Mutating a nanobody against a SapC family protein

The target is a SapC family protein from Alteromonadaceae: MNANYVALNADIHKNKKIKEITNFEHAKNFHIASITMDEFGMASTSYPIVFLRNEDKSVSAATILGLEPEQNLFIDDAGKWTVSYIPSIVRRYPFSLVRTSPDSEEMALCVNDDKSLINDKFGIDLFKSDGSPSAQVLKVQQFLAHIHNMQYRSKDFFQLLDNIGLFSEKALEFQQDGEAKSIGGFMVIDYEKLRSLSDEDFIKLRKVDSGLECIHIHLGSLNQMQNLVRLNTIKKAK

The starting nanobody, numbered sequentially like the target and not by an antibody scheme: EVQLVESGGGVVQPGGSLRLSCVASRIILDDNSVAWYRQTPGNQRDWLATIYNFGYTWYADSVKGRFTVSRDNAKNTVYLQMNSLRPEDTALYYCRDSDFNYWGQGTLVTVSS

Predicted complex (target, then binder):
């Protein structure tokens, strides 16, 4: 696979076009996809949403896309995504924001400059004739900036959930090939802890825009765990 | 050109430890998910561990509790600490930048009595 991420640069890409993405092969091995608070509603229609404790003890939210390493149950054999909502970190391909140095908060817009995507003839212009970004590149910049901002805001909310003690560790138990299997290493909001919050702690949650909504959307999304098991059973029967 | 370079392989006795390093040129690894794989001759590469760009770590059952993946942002380096090594851990070890799909050249680990 020939990934070649480079900074988008008017001197290099002025006369270049980018082809439309026709499949999601780049994500076929995504076992999980991190999501931001504004994605909870749409993500819950197809995916379980869980919380993950990171090495630095911070908390992230993610959709579970597979039950095994390198498994994505939402991509078919033709590379087509099989449900309507696609997580933002999957949709950003072939673009990404990359830090300019380890010590900098400055970000550069990068693109996979593979010849199958970036060419002279077909697709959408990356730059206007005057060297300024095309309308499509400006939309990508806005989209990536939005994701970055929401990642930052979401991290604060997830830390609040952790600080008031709402998480419990959970495992998904299921049958595969006649054997009982279990997948753990994630957390969920404990409904009994939520119901027993002090008034003071509950008010902290109410003050976060969409905070209470995300909590209940997350809880409802856990019903999607059985859909993962169903999809895995179908995939293994092939 | 982006290049991932593994180092730290070598010969070690059973029960010993090694720490592998994965260093990238021209990209910042701490913004990306990085995975470790290993390969024995005639076999496919086996996934071992991933450290995601948001800091979550995940391990194959065969190495859980013995191997630890970690990140040093100041050095732009991802590590694989391998403890309690066994002869079956003998393999060529690779790192992979999963977000941009770059692979390293591999570093050989030999566990022999």
């Amino acid at each position: 696979m020939n990934a070649n991420y480079v900074a988008l640069n008017a001197d290099i890409h002025k006369n270049k076009k980018i082809k439309e993405i026709t499949n999601f092969e780049h994500a076929k091995n995504f076992h999980i996809a991190s999501i931001t608070m504004d994605e909870f509603g749409m993500a819950s229609t197809s995916y379980p949403i869980v919380f993950l404790r990171n090495e630095d003890k911070s908390v992230s939210a993610a959709t579970i896309l597979g039950l095994e390493p390198e498994q994505n149950l939402f991509i078919d054999d033709a590379g087509k995504w099989t449900v309507s909502y696609i997580p933002s970190i999957v949709r950003r391909y072939p673009f990404s924001l990359v830090r300019t140095s380890p010590d900098s908060e400055e970000m550069a817009l990068c693109v996979n400059d593979d010849k199958s995507l970036i060419n002279d003839k077909f697709g959408i212009d990356l730059f206007k004739s005057d060297g300024s970004p095309s309308a499509q590149v400006l939309k990508v910049q806005q989209f990536l900036a939005h994701i970055h901002n929401m990642q930052y805001r979401s991290k604060d909310f997830f830390q609040l959930l952790d600080n008031i003690g709402l998480f419990s560790e959970k495992a998904l138990e299921f049958q595969q090939d006649g054997e009982a299997k279990s997948i753990g290493g994630f957390m969920v909001i404990d409904y009994e802890k939520l119901r027993s919050l002090s008034d003071e702690d509950f008010i902290k949650l109410r003050k976060v825009d969409s905070g209470l909504e995300c909590i209940h959307i997350h809880l409802g999304s856990l019903n999607q765990m059985q859909n993962l098991v169903r999809l895995n059973t179908i995939k293994k029967a092939k | 050109e982006v290049q991932l370079v593994e180092s730290g392989g070598g010969v070690v006795q059973p029960g010993g430890s090694l720490r592998l390093s994965c260093v990238a040129s021209r990209i910042i690894l701490d913004d990306n998910s990085v995975a470790w794989y290993r390969q024995t001759p005639g076999n496919q590469r086996d996934w071992l561990a991933t450290i995601y760009n948001f800091g979550y770590t995940w391990y194959a059952d065969s190495v859980k509790g013995r191997f630890t993946v970690s990140r040093d942002n100041a050095k732009n380096t991802v590590y694989l600490q391998m403890n309690s090594l066994r002869p079956e851990d003998t393999a060529l070890y690779y790192c992979r930048d999963s977000d941009f799909n770059y692979w390293g050249q591999g570093t050989l680990v030999t566990v022999s009595s």

All structures and outcomes here are computed predictions, and none has been tested experimentally.

Step 1. Computed for D30E, F54Y and G55I together: much weaker binding to the target. In the starting binder, Asp30 forms a salt bridge with target Arg99, and Phe54 rests against target Ile32, Ser34, Leu52 and Ser60. The backbones of binder Phe54 and Gly55 hydrogen-bond to target Asn54 and Glu55, respectively. The variant has no reliable placement, so its contacts cannot be read. The start remains the working design.

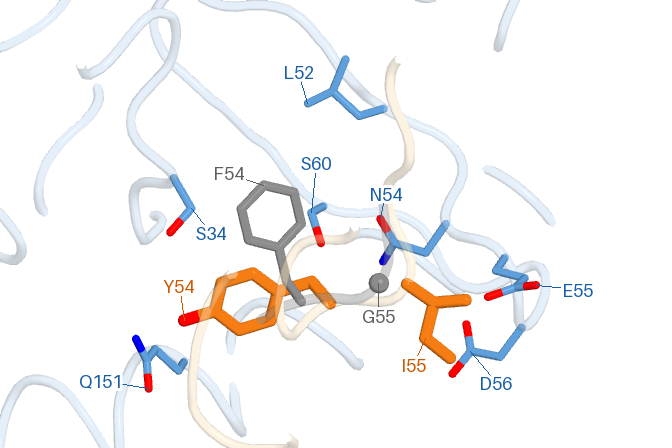
F54Y and G55I laid onto the earlier pose, with old side chains gray, new ones orange, and target residues including Ser34, Leu52, Asn54 and Glu55 blue. These views use one predicted model apiece and draw its polar contacts as dashes; some don't hold up in repeat predictions, and the text doesn't count them.

Step 2. Introducing Y52F, G55A and Y102F is predicted to lower binding sharply. Beforehand, binder Tyr52 lies against target Ile32, and binder Tyr102 hydrogen-bonds to the target backbone at Ala3 and Tyr5. Both lose their hydroxyls, and no convincing complex emerges. Gly55 is again replaced, so CDR2 may need a backbone shape that only glycine adopts easily, though neither step isolates this. All three mutations are dropped.

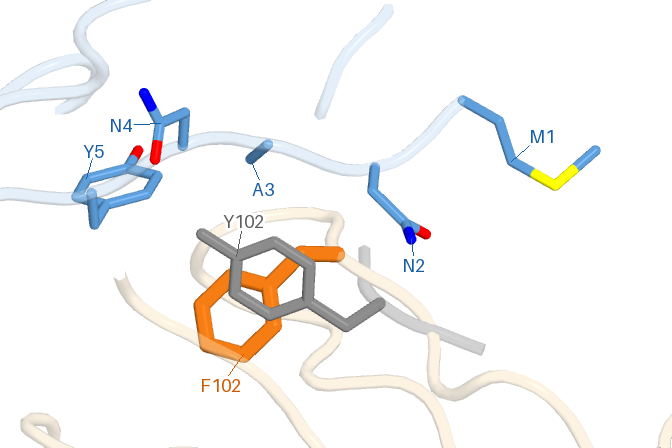
Y102F beside target residues Met1 through Tyr5.

Step 3. Our model suggests that Y56H has little effect on recognition of the target. Binder Tyr56 contacts target Ile32 and Leu52 and hydrogen-bonds to the backbone of target Gly185. Histidine keeps Leu52, loses Ile32 and bonds to the backbone of target Arg53 instead. Elsewhere, binder Trp47 reaches target Glu70, while binder Asp31 loses its salt bridge to target Arg99. Gains and losses may cancel, and Tyr56 stays.

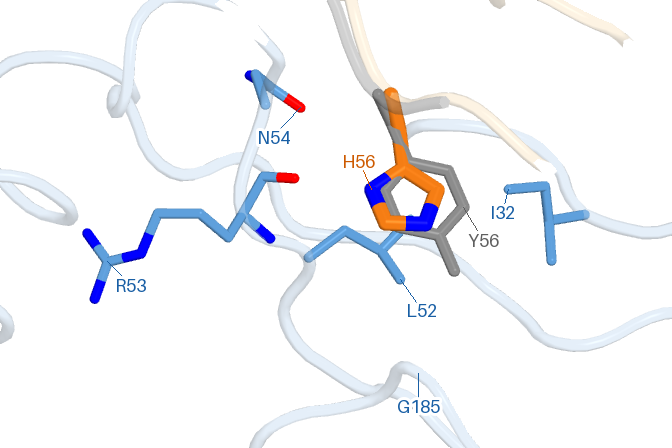
Y56H among target Ile32, Leu52, Arg53, Asn54 and Gly185.

Step 4. The modelled interaction made by the D30E variant keeps roughly the strength of the working design. Glutamate preserves the salt bridge to target Arg99, though without aspartate's close packing. Either acid seems acceptable, which points to F54Y, G55I or the combination as the trouble in step 1. Asp30 is retained.

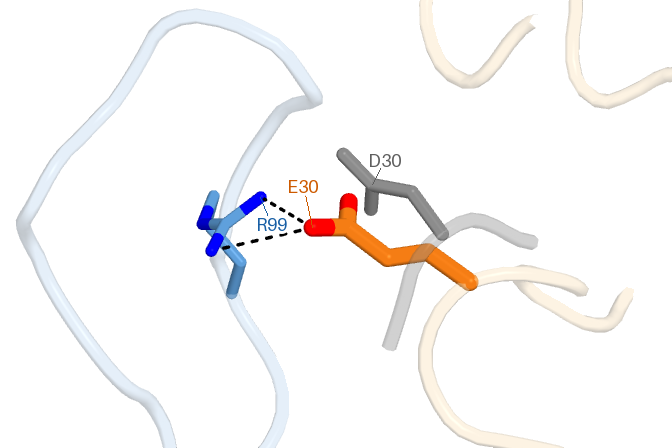
D30E next to target Arg99.

Step 5. Incorporating I28T is expected to boost affinity. In CDR1, binder Ile28 leans on target Ser101 and Pro102. Threonine keeps both contacts, adds one with target Arg99 and hydrogen-bonds to that residue's backbone. A small polar side chain plausibly suits this stretch of accessible backbone. Binder Asn76 and Trp47 also gain contacts with target Pro102 and Glu70, respectively, although binder Asp31 gives up its bonds to Arg99. I28T enters the working design.

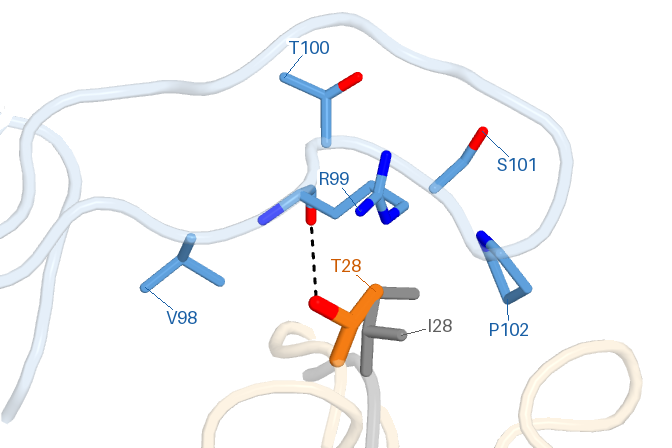
I28T alongside target residues Val98 through Pro102.

Step 6. Per the prediction, F54H appears to compromise binding severely. The phenyl ring of binder Phe54 sits on strand residues Ser34, Leu52 and Ser60 of the target, whereas the histidine variant cannot be placed with confidence. A smaller, more polar ring probably covers this patch poorly, especially at Leu52. Phe54 stays.

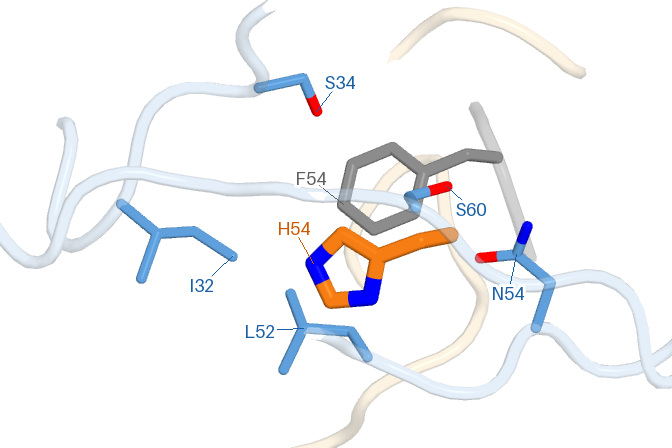
F54H with target Ile32, Ser34, Leu52, Asn54 and Ser60.

Step 7. Computed for N32Y, F54Y and T57N: far weaker binding to the target. In the working design, binder Asn32 only grazes target Arg92, and binder Thr57 rests against target Glu55. The variant yields no dependable structure of the complex. It shares F54Y with step 1, hinting that the patch under Phe54 cannot accommodate a hydroxyl, but the other mutations could be responsible. None is kept.

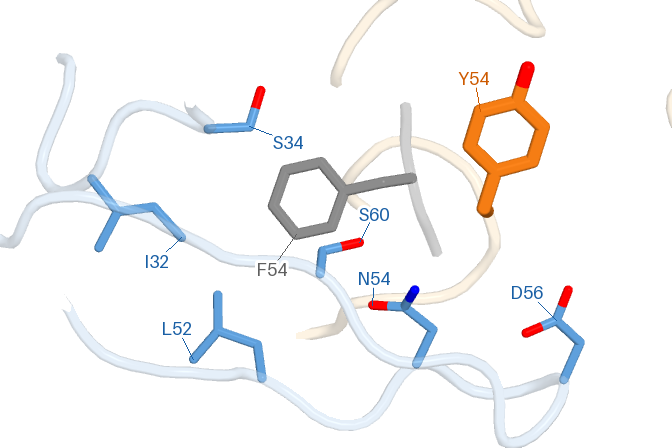
F54Y overlaid on the earlier pose, near target Ile32, Ser34, Leu52 and Ser60.

Step 8. Introducing F54A is predicted to lower binding greatly. Alanine removes the ring that covers target Ser34, Leu52 and Ser60, and the binder loses its well-defined position. The backbone could in principle still hydrogen-bond to target Asn54, so the side chain itself looks like the anchor. The working design is unchanged.

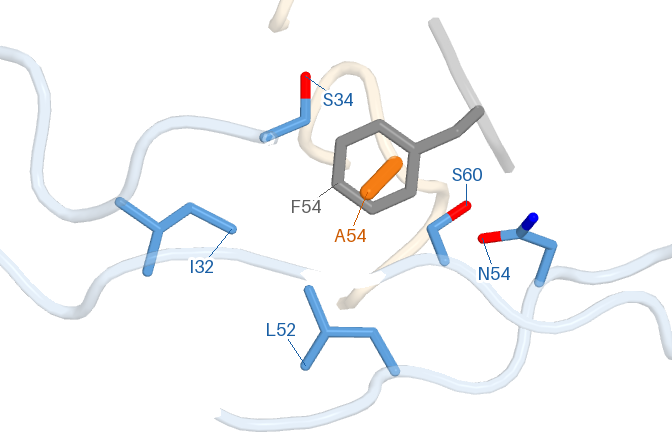
F54A facing target Ile32, Ser34, Leu52, Asn54 and Ser60.

Step 9. Our model suggests that I51Y, W58F and S98Y together enhance recognition of the target. In CDR3, binder Ser98 only brushes target His26 and Phe30, while tyrosine lies against target Asn29, Phe30 and Glu70 and hydrogen-bonds to Glu70. Binder Phe58 keeps tryptophan's contact with target His31 and adds Pro69. Binder position 51 stays at the fringe of target Glu55.

Elsewhere, binder Asp31 gains a salt bridge to target Arg92, and binder Tyr52 and Arg96 gain hydrogen bonds to target His31 and Asn29, respectively. Binder Tyr56 loses its bond to target Asn54, and binder Phe100 leaves target Ser96 and Val98. Tyr98 offers the most obvious explanation, a ring and hydroxyl reaching surface that serine cannot, but its share is not isolated. All three mutations carry forward.

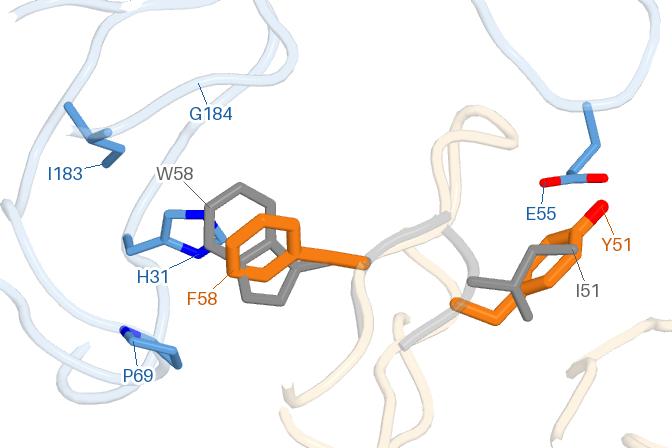
W58F and I51Y with target His31, Glu55, Pro69, Ile183 and Gly184.

Step 10. The modelled interaction made by the D30Q, F54Y and N101T variant loses much of its strength against the working design. No trustworthy pose results. Glutamine lacks the charge that pairs binder Asp30 with target Arg99, while binder Asn101 has only marginal contact with target Met1 and Asn2 to lose. F54Y is again a suspect, and again not tested alone. The set is discarded.

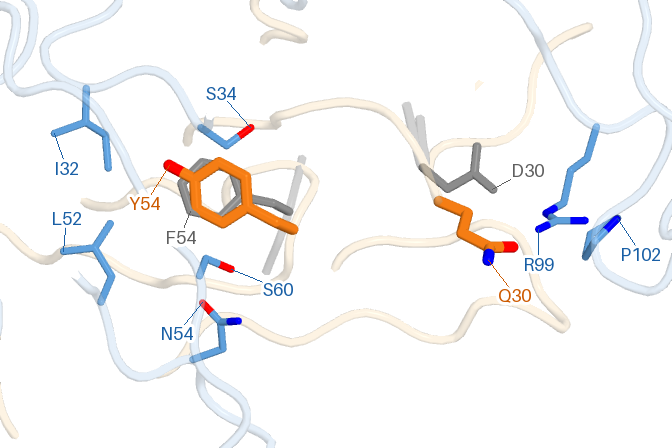
F54Y and D30Q with target residues including Ile32, Leu52, Arg99 and Pro102.

Step 11. Incorporating D31S, Y98N and Y102R is expected to reduce affinity. Binder Ser31 holds target Arg92 by a backbone hydrogen bond in place of the salt bridge. Binder Asn98 merely skims target His26 and Phe30, forfeiting tyrosine's packing and its bond to target Glu70. Binder Arg102 contacts target Asn4 instead of Asn2 and Ala3. Binder Tyr51 takes over target Glu55 from binder Thr57. The lost charge pair and aromatic contacts may account for the decline, and the mutations are not kept.

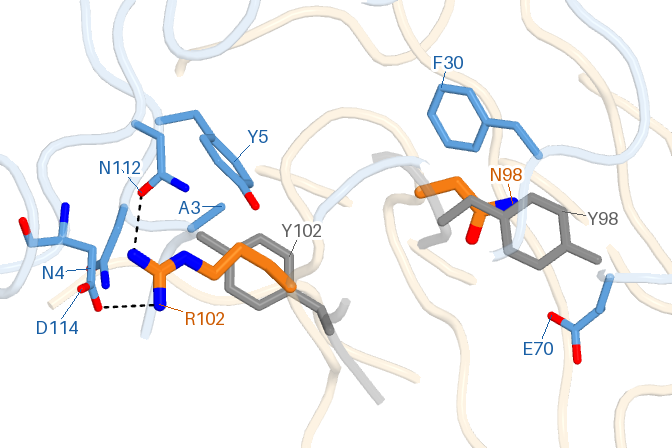
Y102R and Y98N near target Ala3, Asn4, Tyr5, Phe30 and Glu70.

Step 12. Per the prediction, combining D31N, F54L and D99T appears to compromise binding heavily. The variant finds no credible binding position. Asparagine removes the binder charge facing target Arg92, and leucine, though hydrophobic, lacks the flat ring that Phe54 lays across target Ile32 and Leu52. Binder Asp99 makes only glancing contact with target His26, Phe30 and Arg92. The causes cannot be separated, and the working design stands.

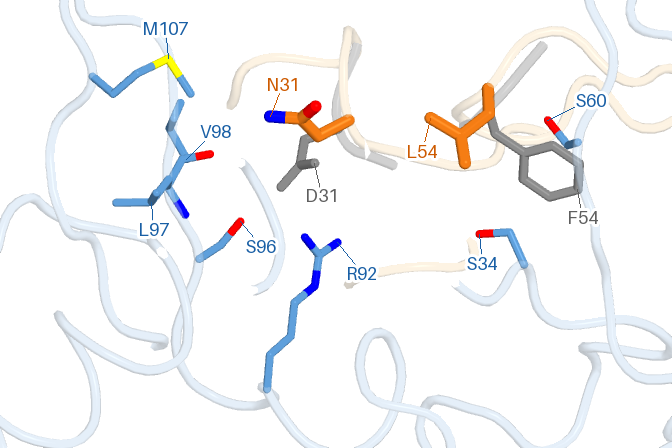
F54L and D31N laid onto the earlier pose, with target residues including Ser34, Ser60, Arg92 and Ser96.

Step 13. Computed for G55E, D99K and Y102E: much weaker binding to the target. With no reliable complex, only the old contacts offer clues. Binder Gly55 pairs backbones with target Glu55, so glutamate could both strain the loop and bring like charges together. Binder Lys99 might repel target Arg92, and Y102E removes a ring beside target Asn2. None carries forward.

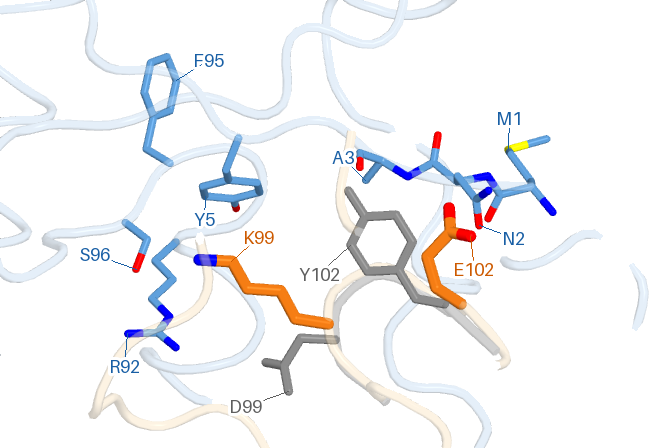
D99K and Y102E overlaid on the earlier pose, near target Asn2, Ala3, Tyr5, Arg92 and Phe95.

Step 14. Introducing D99F is predicted to raise binding substantially. Where binder Asp99 scarcely reaches the target, phenylalanine settles against target Tyr93, Pro94, Phe95, Ser96 and Asn112, and its backbone hydrogen-bonds to Asn112. Binder Phe100 trades target Tyr5 for Asn112, and binder Ala74 meets target Pro102. Covering this partly aromatic patch probably outweighs the salt bridge lost between binder Asp30 and target Arg99. D99F is kept.

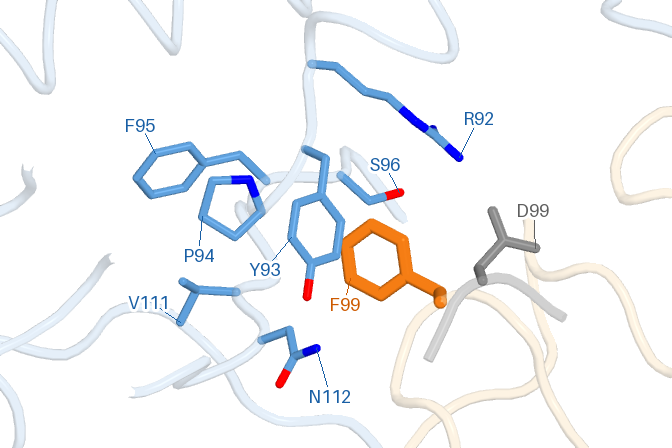
D99F with target Arg92 through Ser96, Val111 and Asn112.

The best design overall carries I28T, I51Y, W58F, S98Y and D99F, has a confidently modelled interface and is predicted to bind far better than the start: EVQLVESGGGVVQPGGSLRLSCVASRITLDDNSVAWYRQTPGNQRDWLATYYNFGYTFYADSVKGRFTVSRDNAKNTVYLQMNSLRPEDTALYYCRDYFFNYWGQGTLVTVSS

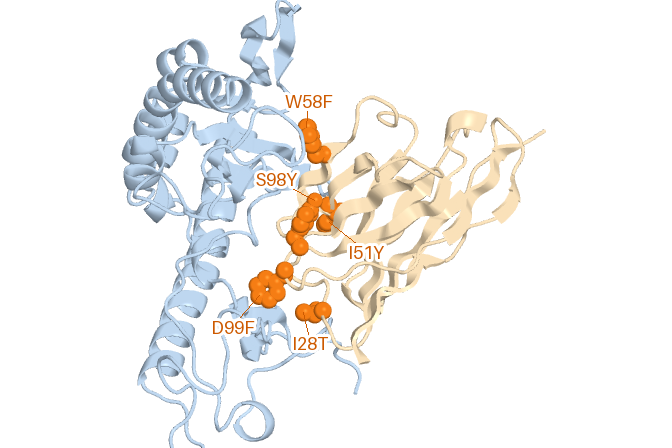
The whole final complex, with the target pale blue, the binder pale orange and side chains that differ from the start as orange spheres.

The predictions favor a binder with aromatic anchors in both CDR2 and CDR3. Single mutations support two of them: Phe54 over target Ile32, Ser34, Leu52 and Ser60, and Phe99 against target Tyr93 through Ser96 and Asn112. Small, polar Thr28 is also favored on its own, although in the final model it has moved to target Asn4, Tyr5 and Val98. Binder Tyr98, at target Asn29, Phe30 and Glu70, is supported only jointly with binder Phe58 and Tyr51.

Around these anchors, the models tolerate glutamate at binder position 30 and histidine at 56, and the best design keeps an acid at 31 facing target Arg92. They argue most clearly against a smaller or more polar residue at binder position 54. Tyrosine or leucine there, and replacements of binder Gly55, Asp31 or Tyr102, also fare poorly, but were tried only alongside other mutations.